A minibinder for a glycine cleavage system H protein

The starting design is a 78-residue minibinder that lays one strand and one helix against its target, the probable glycine cleavage system H protein 3 from Sulfolobales. All structures and binding outcomes here are computed, not measured.

Target sequence: MKISFFNFPDDLLYEPERHVWIKVEENKVVSVGMTDLGQYLAGKIFQVSVPRRVGERVNNRTILFSVESAKWIGKIRLQIEGEVVDINERVIKNPSIINEDPYGSWIIKVSVTDVDLVKRAFKNIQDCRSQFEEEANRIVSWKNSS

Starting design: MLKELAEEYGFSIRPVRKDGVEYELYNGKHEVYFYRDGRIVVNKEPSEEINFELLELAKVLFEEKGIEVDIIRVEVIN

In silico complex, binder last:
Amino acid sequence: MKISFFNFPDDLLYEPERHVWIKVEENKVVSVGMTDLGQYLAGKIFQVSVPRRVGERVNNRTILFSVESAKWIGKIRLQIEGEVVDINERVIKNPSIINEDPYGSWIIKVSVTDVDLVKRAFKNIQDCRSQFEEEANRIVSWKNSS
Amino acid sequence: MLKELAEEYGFSIRPVRKDGVEYELYNGKHEVYFYRDGRIVVNKEPSEEINFELLELAKVLFEEKGIEVDIIRVEVIN
């Protein structure tokens, strides 16, 4: 779905306050990345860190990853419990690819304990639509008032 | 520590009694509001250098106040 100038794929789940997308994959694996709106708000991203290693457990108190730019410092915690199964080294080595292709630039993959809990904890695009519209409209209004 | 660093960057500080705002800063051009939730709201688009200064000031503020925030971000208003 396109909302203003921003793209939000229909097949993803979202956490709108943290500007992340979650993709439910096979075998209880979820992928997590930053949304198109999120990368726009952050501007050029120069650092992404993943504190946990593959094989380590995570829960809702764990920093899954952090993102830094000139105007954004974010430590991302989500309602996700499981084990880290992959970290995207291309994103770690070149964080600004998130700005170019946010939905191709997954950051971390987690084998989750309960996929149904993930589906209940996060929102599909229809459930987020009004919140994303409101935020996008503020951004467009700001740009047009220069 | 916050006051000293802010003055080094050219900002004056005053406490603000407004919902969710900890401090208002002013440097002659930018009016800056630091929110407890990690937002740094500015009246005009800052330079990249000022953005870095504001992020550093926010980190000092939150440490001094014992406020834990996950996301600190600069936002611009009309």

The binder pairs with a target strand: Asp70, Ile72 and Val74 form backbone hydrogen bonds with target Lys75, Ile73 and Lys71, respectively. Its second helix covers target Phe46, Ala70, Lys71 and Ile73. Residues belong to the binder unless marked as the target's. Each mutant is made from the best design so far, and only improvements are kept.

The first mutant has alanine in place of Leu61, lysine in place of Phe62 and serine in place of Val69. Only Val69 reaches the target, grazing its Lys75. This mutant should bind less avidly than the starting design. No reliable binding geometry emerges, perhaps because the lost hydrophobic side chains support the binder's fold.

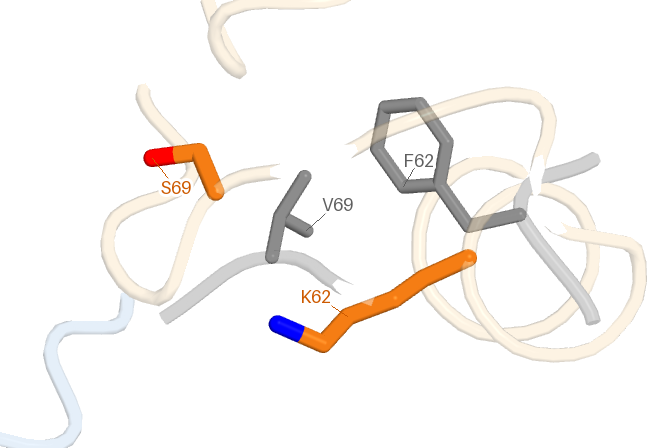
Ser69 and Lys62, with no target residue nearby; close-ups show old side chains gray, new ones orange and target residues blue. Throughout, dashed lines are the polar contacts of just the one model drawn; a bond that most other predictions lack is treated as absent in the text.

Next come asparagine in place of Asp70, which forms a salt bridge with target Arg77, and valine in place of Arg73, which rests on target Trp72. Predicted binding worsens sharply. The complex becomes uncertain, plausibly because asparagine lacks the charge and valine lacks arginine's reach across an aromatic ring.

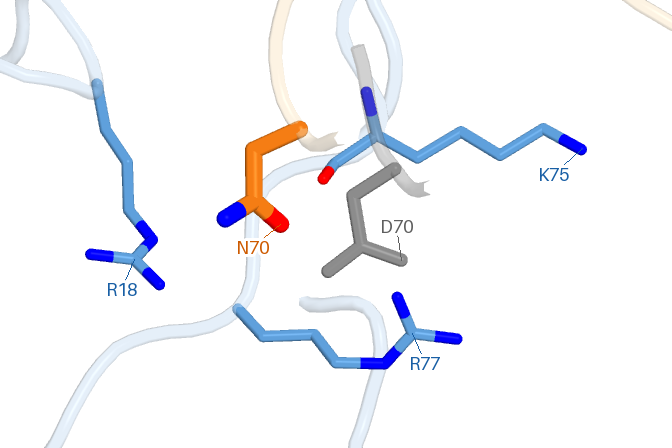
Asparagine at 70, with target Arg18, Lys75 and Arg77.

Lysine in place of Phe52 changes a helix residue lying against target Phe46 and Ala70, while proline in place of Val69 alters the loop grazing target Lys75. Against the best design so far, the pair likely ties on binding. Lys52 only brushes target Ala70, Pro69 makes no lasting contact, and Glu75 nears the like-charged target Glu135. The aromatic contact appears dispensable.

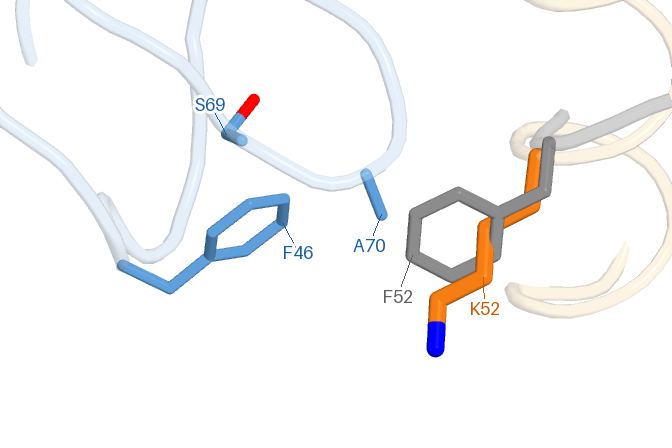
Lysine at 52, with target Phe46, Ser69 and Ala70.

Another mutant has tyrosine in place of Phe52 and glutamate in place of both Lys59, which touches target Ile73, and Asp70, the partner of target Arg77. It should bind far less avidly. Its placement is unresolved; glutamate keeps the charge at 70, but its extra length may fit poorly.

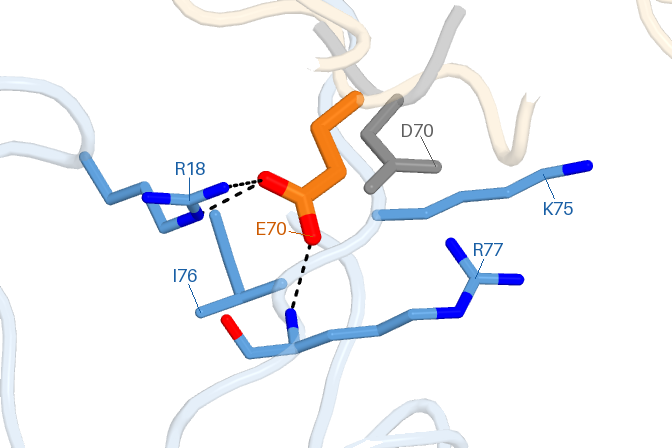
Glutamate at 70, with target Arg18, Lys75, Ile76 and Arg77.

Leucine in place of Asp70 and isoleucine in place of Arg73 again change the partners of target Arg77 and Trp72. Modelled binding worsens greatly. No dependable arrangement is found, suggesting that hydrophobic bulk cannot replace these two charged residues.

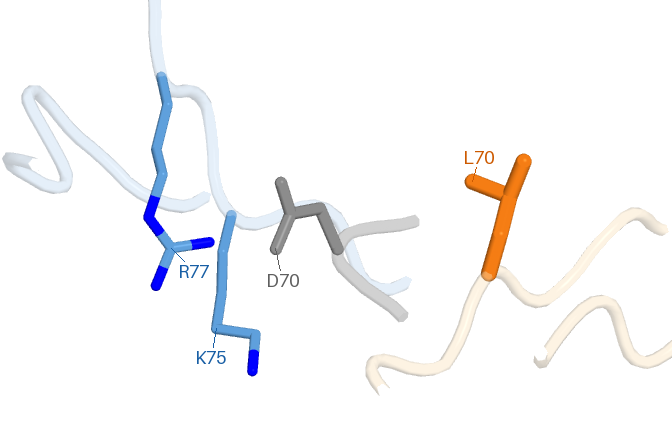
Leucine at 70, overlaid on the earlier pose, with target Lys75 and Arg77.

Phenylalanine in place of Glu45, isoleucine in place of Lys59 and tryptophan in place of Val74 come together. Glu45 grazes target Lys71, Val74 lies against it, and Lys59 meets target Ile73. The trio likely loses heavily on binding. The geometry is uncertain, though two large rings could crowd target Lys71.

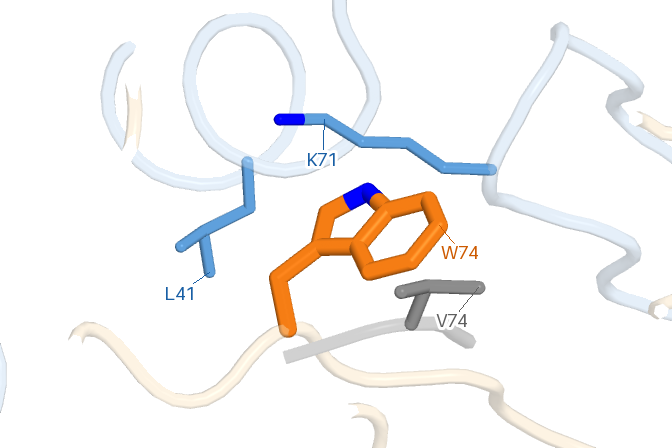
Tryptophan at 74, overlaid on the earlier pose, with target Leu41 and Lys71.

Isoleucine in place of Lys29, a loop residue without target contact, accompanies arginine in place of Phe52, beside target Phe46 and Ala70. This mutant should bind much less avidly. It finds no clear position. Since an earlier mutant tolerates losing Phe52, arginine itself or the loop change may be responsible.

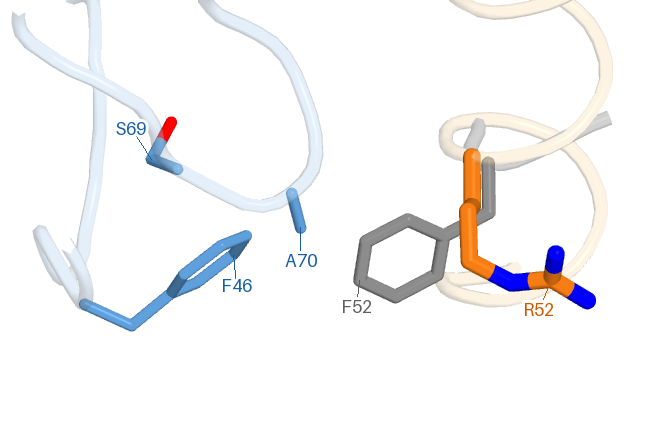
Arginine at 52, with target Phe46, Ser69 and Ala70.

Lysine in place of Phe52 returns at that same patch, now with asparagine in place of Gly66, a loop residue off the interface. Predicted binding holds. Lys52 lies against target Ala70, again suggesting that the ring is unnecessary.

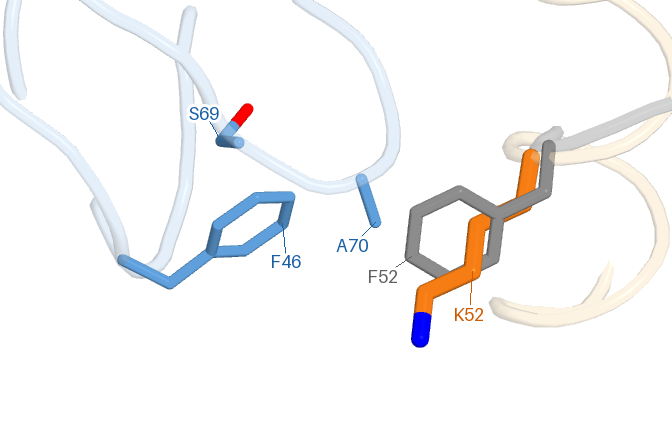
Lysine at 52, beside target Phe46, Ser69 and Ala70.

The helix next takes tyrosine in place of Glu48, which touches target Ala70, and glutamine in place of Leu55, which covers target Lys71 and Ile73. The pair likely loses on binding by a wide margin. With no trustworthy complex to inspect, lost hydrophobic packing and added bulk both remain possible causes.

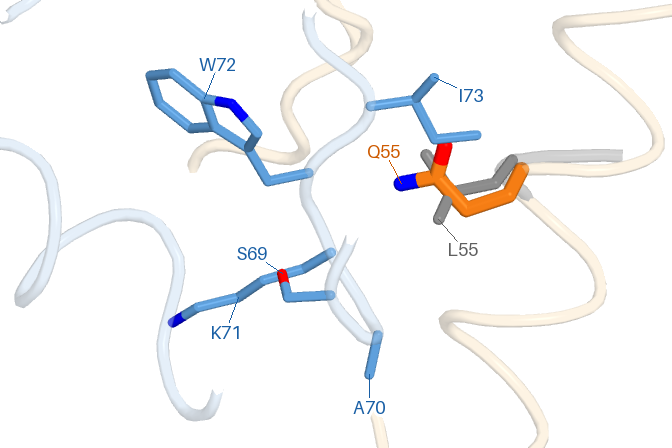
Glutamine at 55, overlaid on the earlier pose, with target Ser69 through Ile73.

Glutamine in place of Asp70, tryptophan in place of Ile72 and tyrosine in place of Val74 alter the backbone partners of target Lys75, Ile73 and Lys71. The mutant should bind far less avidly. It has no settled orientation; bulky rings may hold the strands apart, and glutamine cannot form a salt bridge.

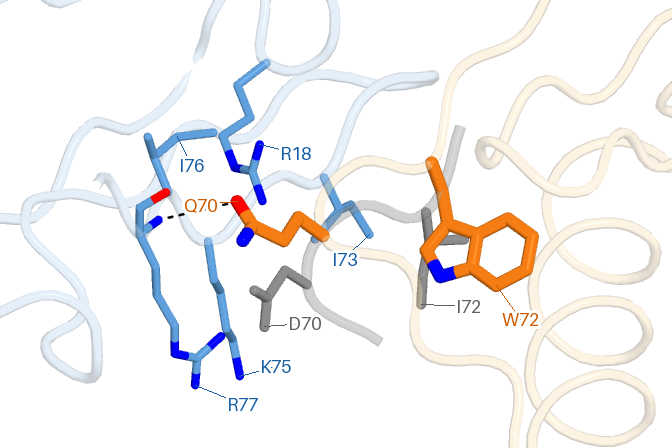
Glutamine at 70 and tryptophan at 72, with target Ile73, Lys75 and Arg77.

The next mutant has glutamate in place of Asn51, leucine in place of Ile71 and isoleucine in place of Val74. Asn51 touches target Ala70 and Lys71, Ile71 touches target Arg18, Trp72, Gly74 and Ile76, and Val74 pairs with target Lys71. Predicted binding improves, and all three mutations are carried forward. Glu51 and Glu45 now form salt bridges with target Lys71, Ile74 keeps the backbone bond, and Leu71 rests on target Trp72 and Gly74. Glu48 and Phe52 lose their contacts. Charge pairing plausibly outweighs the lost packing, although no mutation is tested alone.

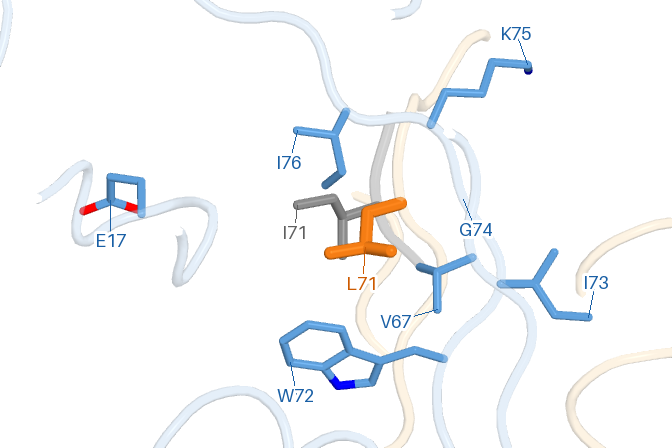
Leucine at 71, with target Trp72, Gly74 and Ile76.

Serine in place of Met1 and glutamine in place of Glu24 change the amino terminus and second strand, neither in steady contact with the target. Against the best design so far, the pair likely wins on binding, and both are kept. The new residues make no lasting contact either, so the interface does not explain the gain.

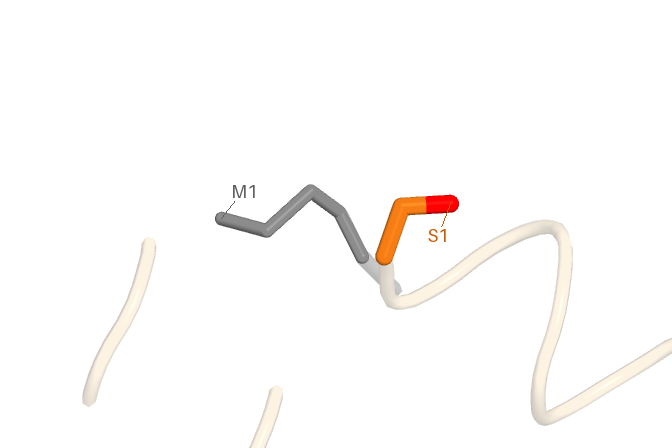
Serine at 1, with no target residue close enough to draw.

Lysine in place of Leu55 and arginine in place of Lys59 change two helix residues on target Ile73, the leucine also touching target Lys71. This mutant should bind about as well as the best design so far, and is not kept. Lys55 donates hydrogen bonds to the backbone of target Ser69 and Ala70, and Arg59 pairs with target Glu68. Val76 leaves target Trp142, however, which may offset these gains.

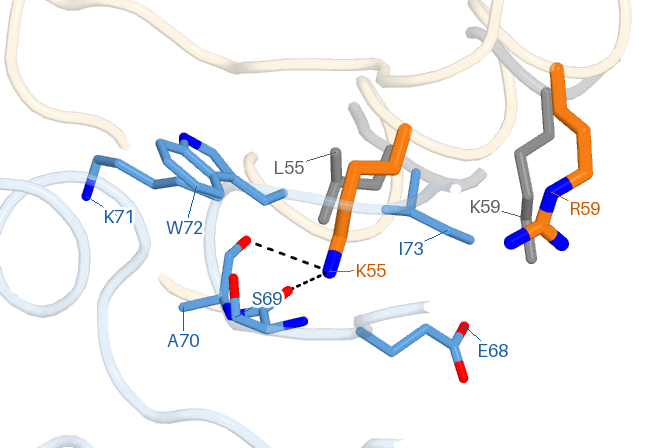
Lysine at 55 and arginine at 59, with target Glu68 through Ile73.

Lysine in place of Glu51, a salt-bridge partner of target Lys71, comes with asparagine in place of the noncontacting Gly66. Computed binding worsens greatly. Lys51 still touches target Lys71, but the bridges from both 51 and 45 vanish. Charge reversal is the likelier cause, since Asn66 also occurs in an earlier tie.

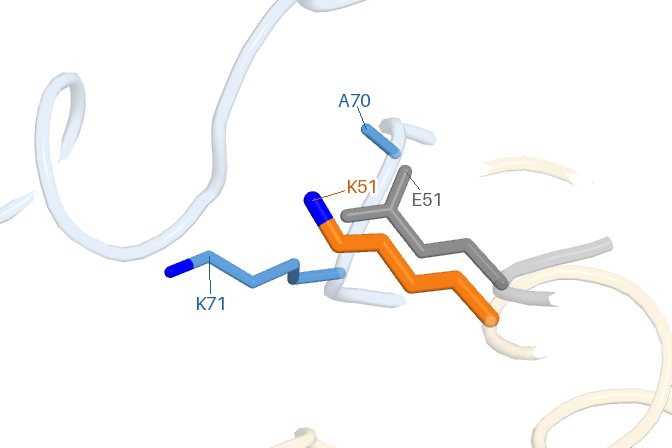
Lysine at 51, with target Ala70 and Lys71.

The pairing strand takes valine in place of Ile72, bonded to target Ile73, and leucine in place of Ile77, which brushes target Trp142. The pair likely loses on binding. The backbone bond survives and Asp70 gains packing against target Lys75, but neither Val76 nor Leu77 holds target Trp142, suggesting a looser strand end.

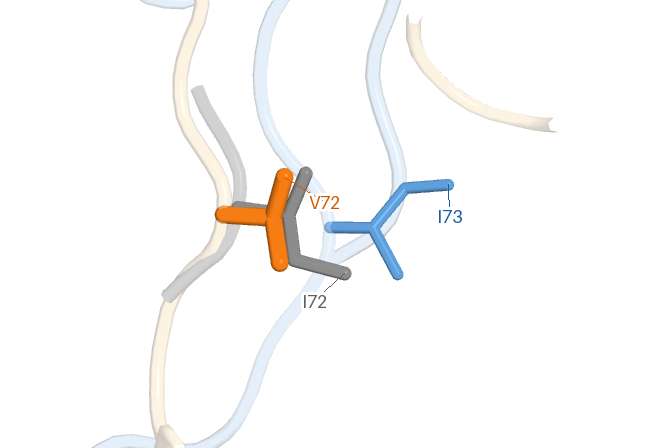
Valine at 72, with target Ile73.

Methionine in place of both Lys44 and Glu51 joins alanine in place of Ile72. Lys44 has no target partner, Glu51 meets target Ala70 and Lys71, and Ile72 pairs with target Ile73. The mutant should bind much less avidly. No convincing complex forms, possibly because a salt bridge is removed and alanine favors strands less than isoleucine does.

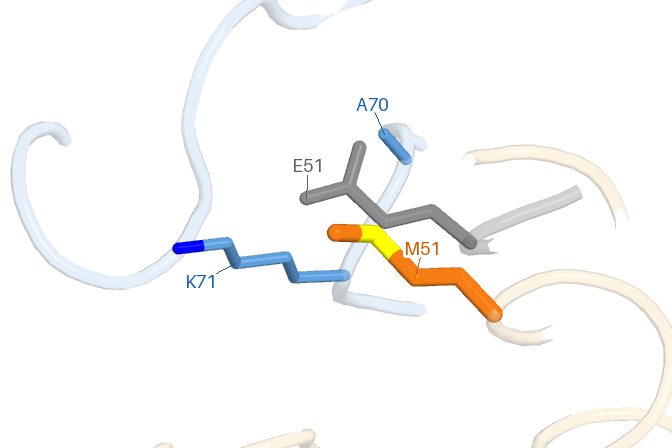
Methionine at 51, with target Ala70 and Lys71.

Lysine in place of Glu7, off the interface in the first helix, accompanies isoleucine in place of Leu71, restoring the original residue over target Trp72 and Gly74. Predicted binding worsens sharply. Ile71 touches target Arg18 and Trp72, and new salt bridges join Asp70 to target Arg18 and Arg73 to target Glu135. Both bridges to target Lys71 disappear, suggesting a shift toward less useful pairings, which either mutation could cause.

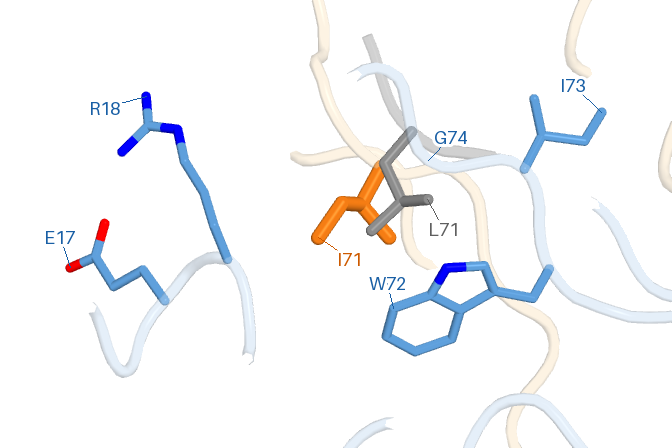
Isoleucine at 71, with target Arg18, Trp72 and Gly74.

Another mutant has lysine in place of both Glu53, a helix residue without target contact, and Leu55, which covers target Lys71 and Ile73. Against the best design so far, it likely wins on binding, and both mutations are kept. Lys55 hydrogen-bonds to the backbone of target Ser69 and Ala70 while lying along target Ala70 and Ile73. Lysine seems suited here, offering a hydrocarbon stem and an amine for backbone carbonyls. Yet it only ties when combined with Arg59, so Lys53 may contribute, or Arg59 may carry a cost.

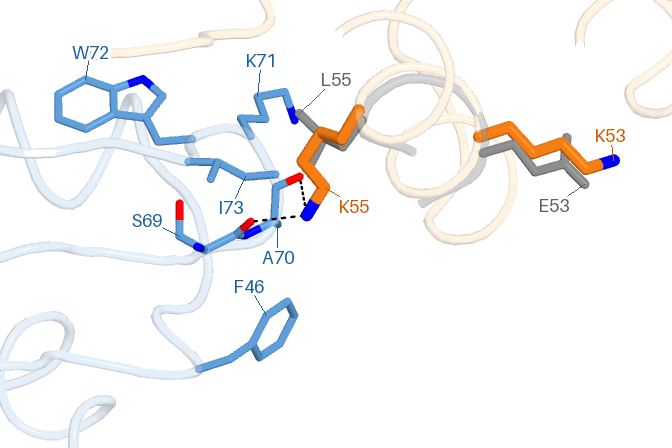
Lysines at 53 and 55, with target Phe46 and Ser69 through Ile73.

Tryptophan in place of Asp70 and methionine in place of Ile72 change the residues holding target Lys75, Arg77 and Ile73. The mutant should bind far less avidly. Its position is uncertain; lost charge pairing and a disturbed strand are plausible reasons.

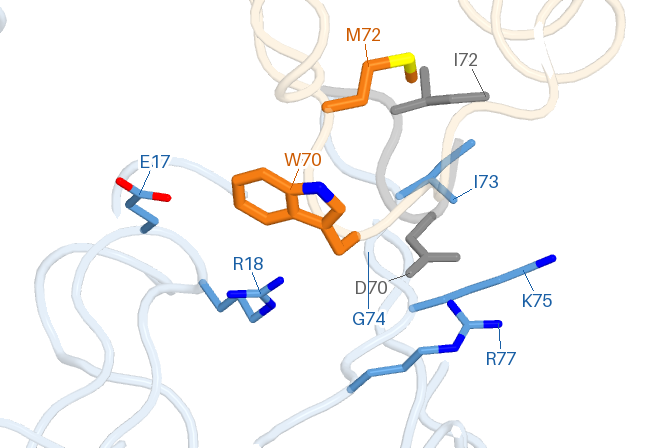
Tryptophan at 70 and methionine at 72, with target Ile73, Lys75 and Arg77.

The best design overall carries Ser1, Gln24, Glu51, Lys53, Lys55, Leu71 and Ile74. It is predicted to bind far better than the starting design, through a confidently modelled interface.

Final design: SLKELAEEYGFSIRPVRKDGVEYQLYNGKHEVYFYRDGRIVVNKEPSEEIEFKLKELAKVLFEEKGIEVDLIRIEVIN

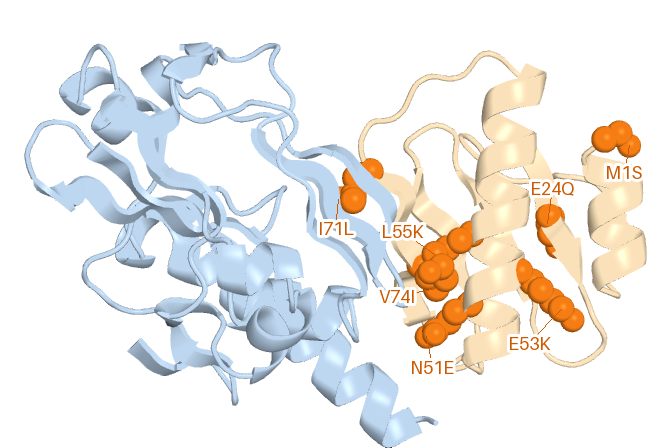
The final complex, with the target pale blue, the binder pale orange and changed side chains as orange spheres.

The predictions favor a binder whose positions 70, 72 and 74 pair with the backbone of target Lys75, Ile73 and Lys71. Along this stretch they favor aspartate at 70 for target Arg77, leucine at 71 and arginine at 73 against target Trp72, and isoleucine at 72 and 74. Beyond it, Val76 rests on target Trp142 and Asn78 hydrogen-bonds to target Ser145. Glutamates at 45 and 51 appear to suit target Lys71, while lysine at 55, accompanied by Lys53, engages the backbone of target Ser69 and Ala70. Position 52 needs no aromatic ring.

The predictions disfavor mutants that replace Asp70 or Ile72, put large rings at 74, or give up the salt bridges to target Lys71. Because these mutations all come in combinations, the preferences at individual positions remain inferences.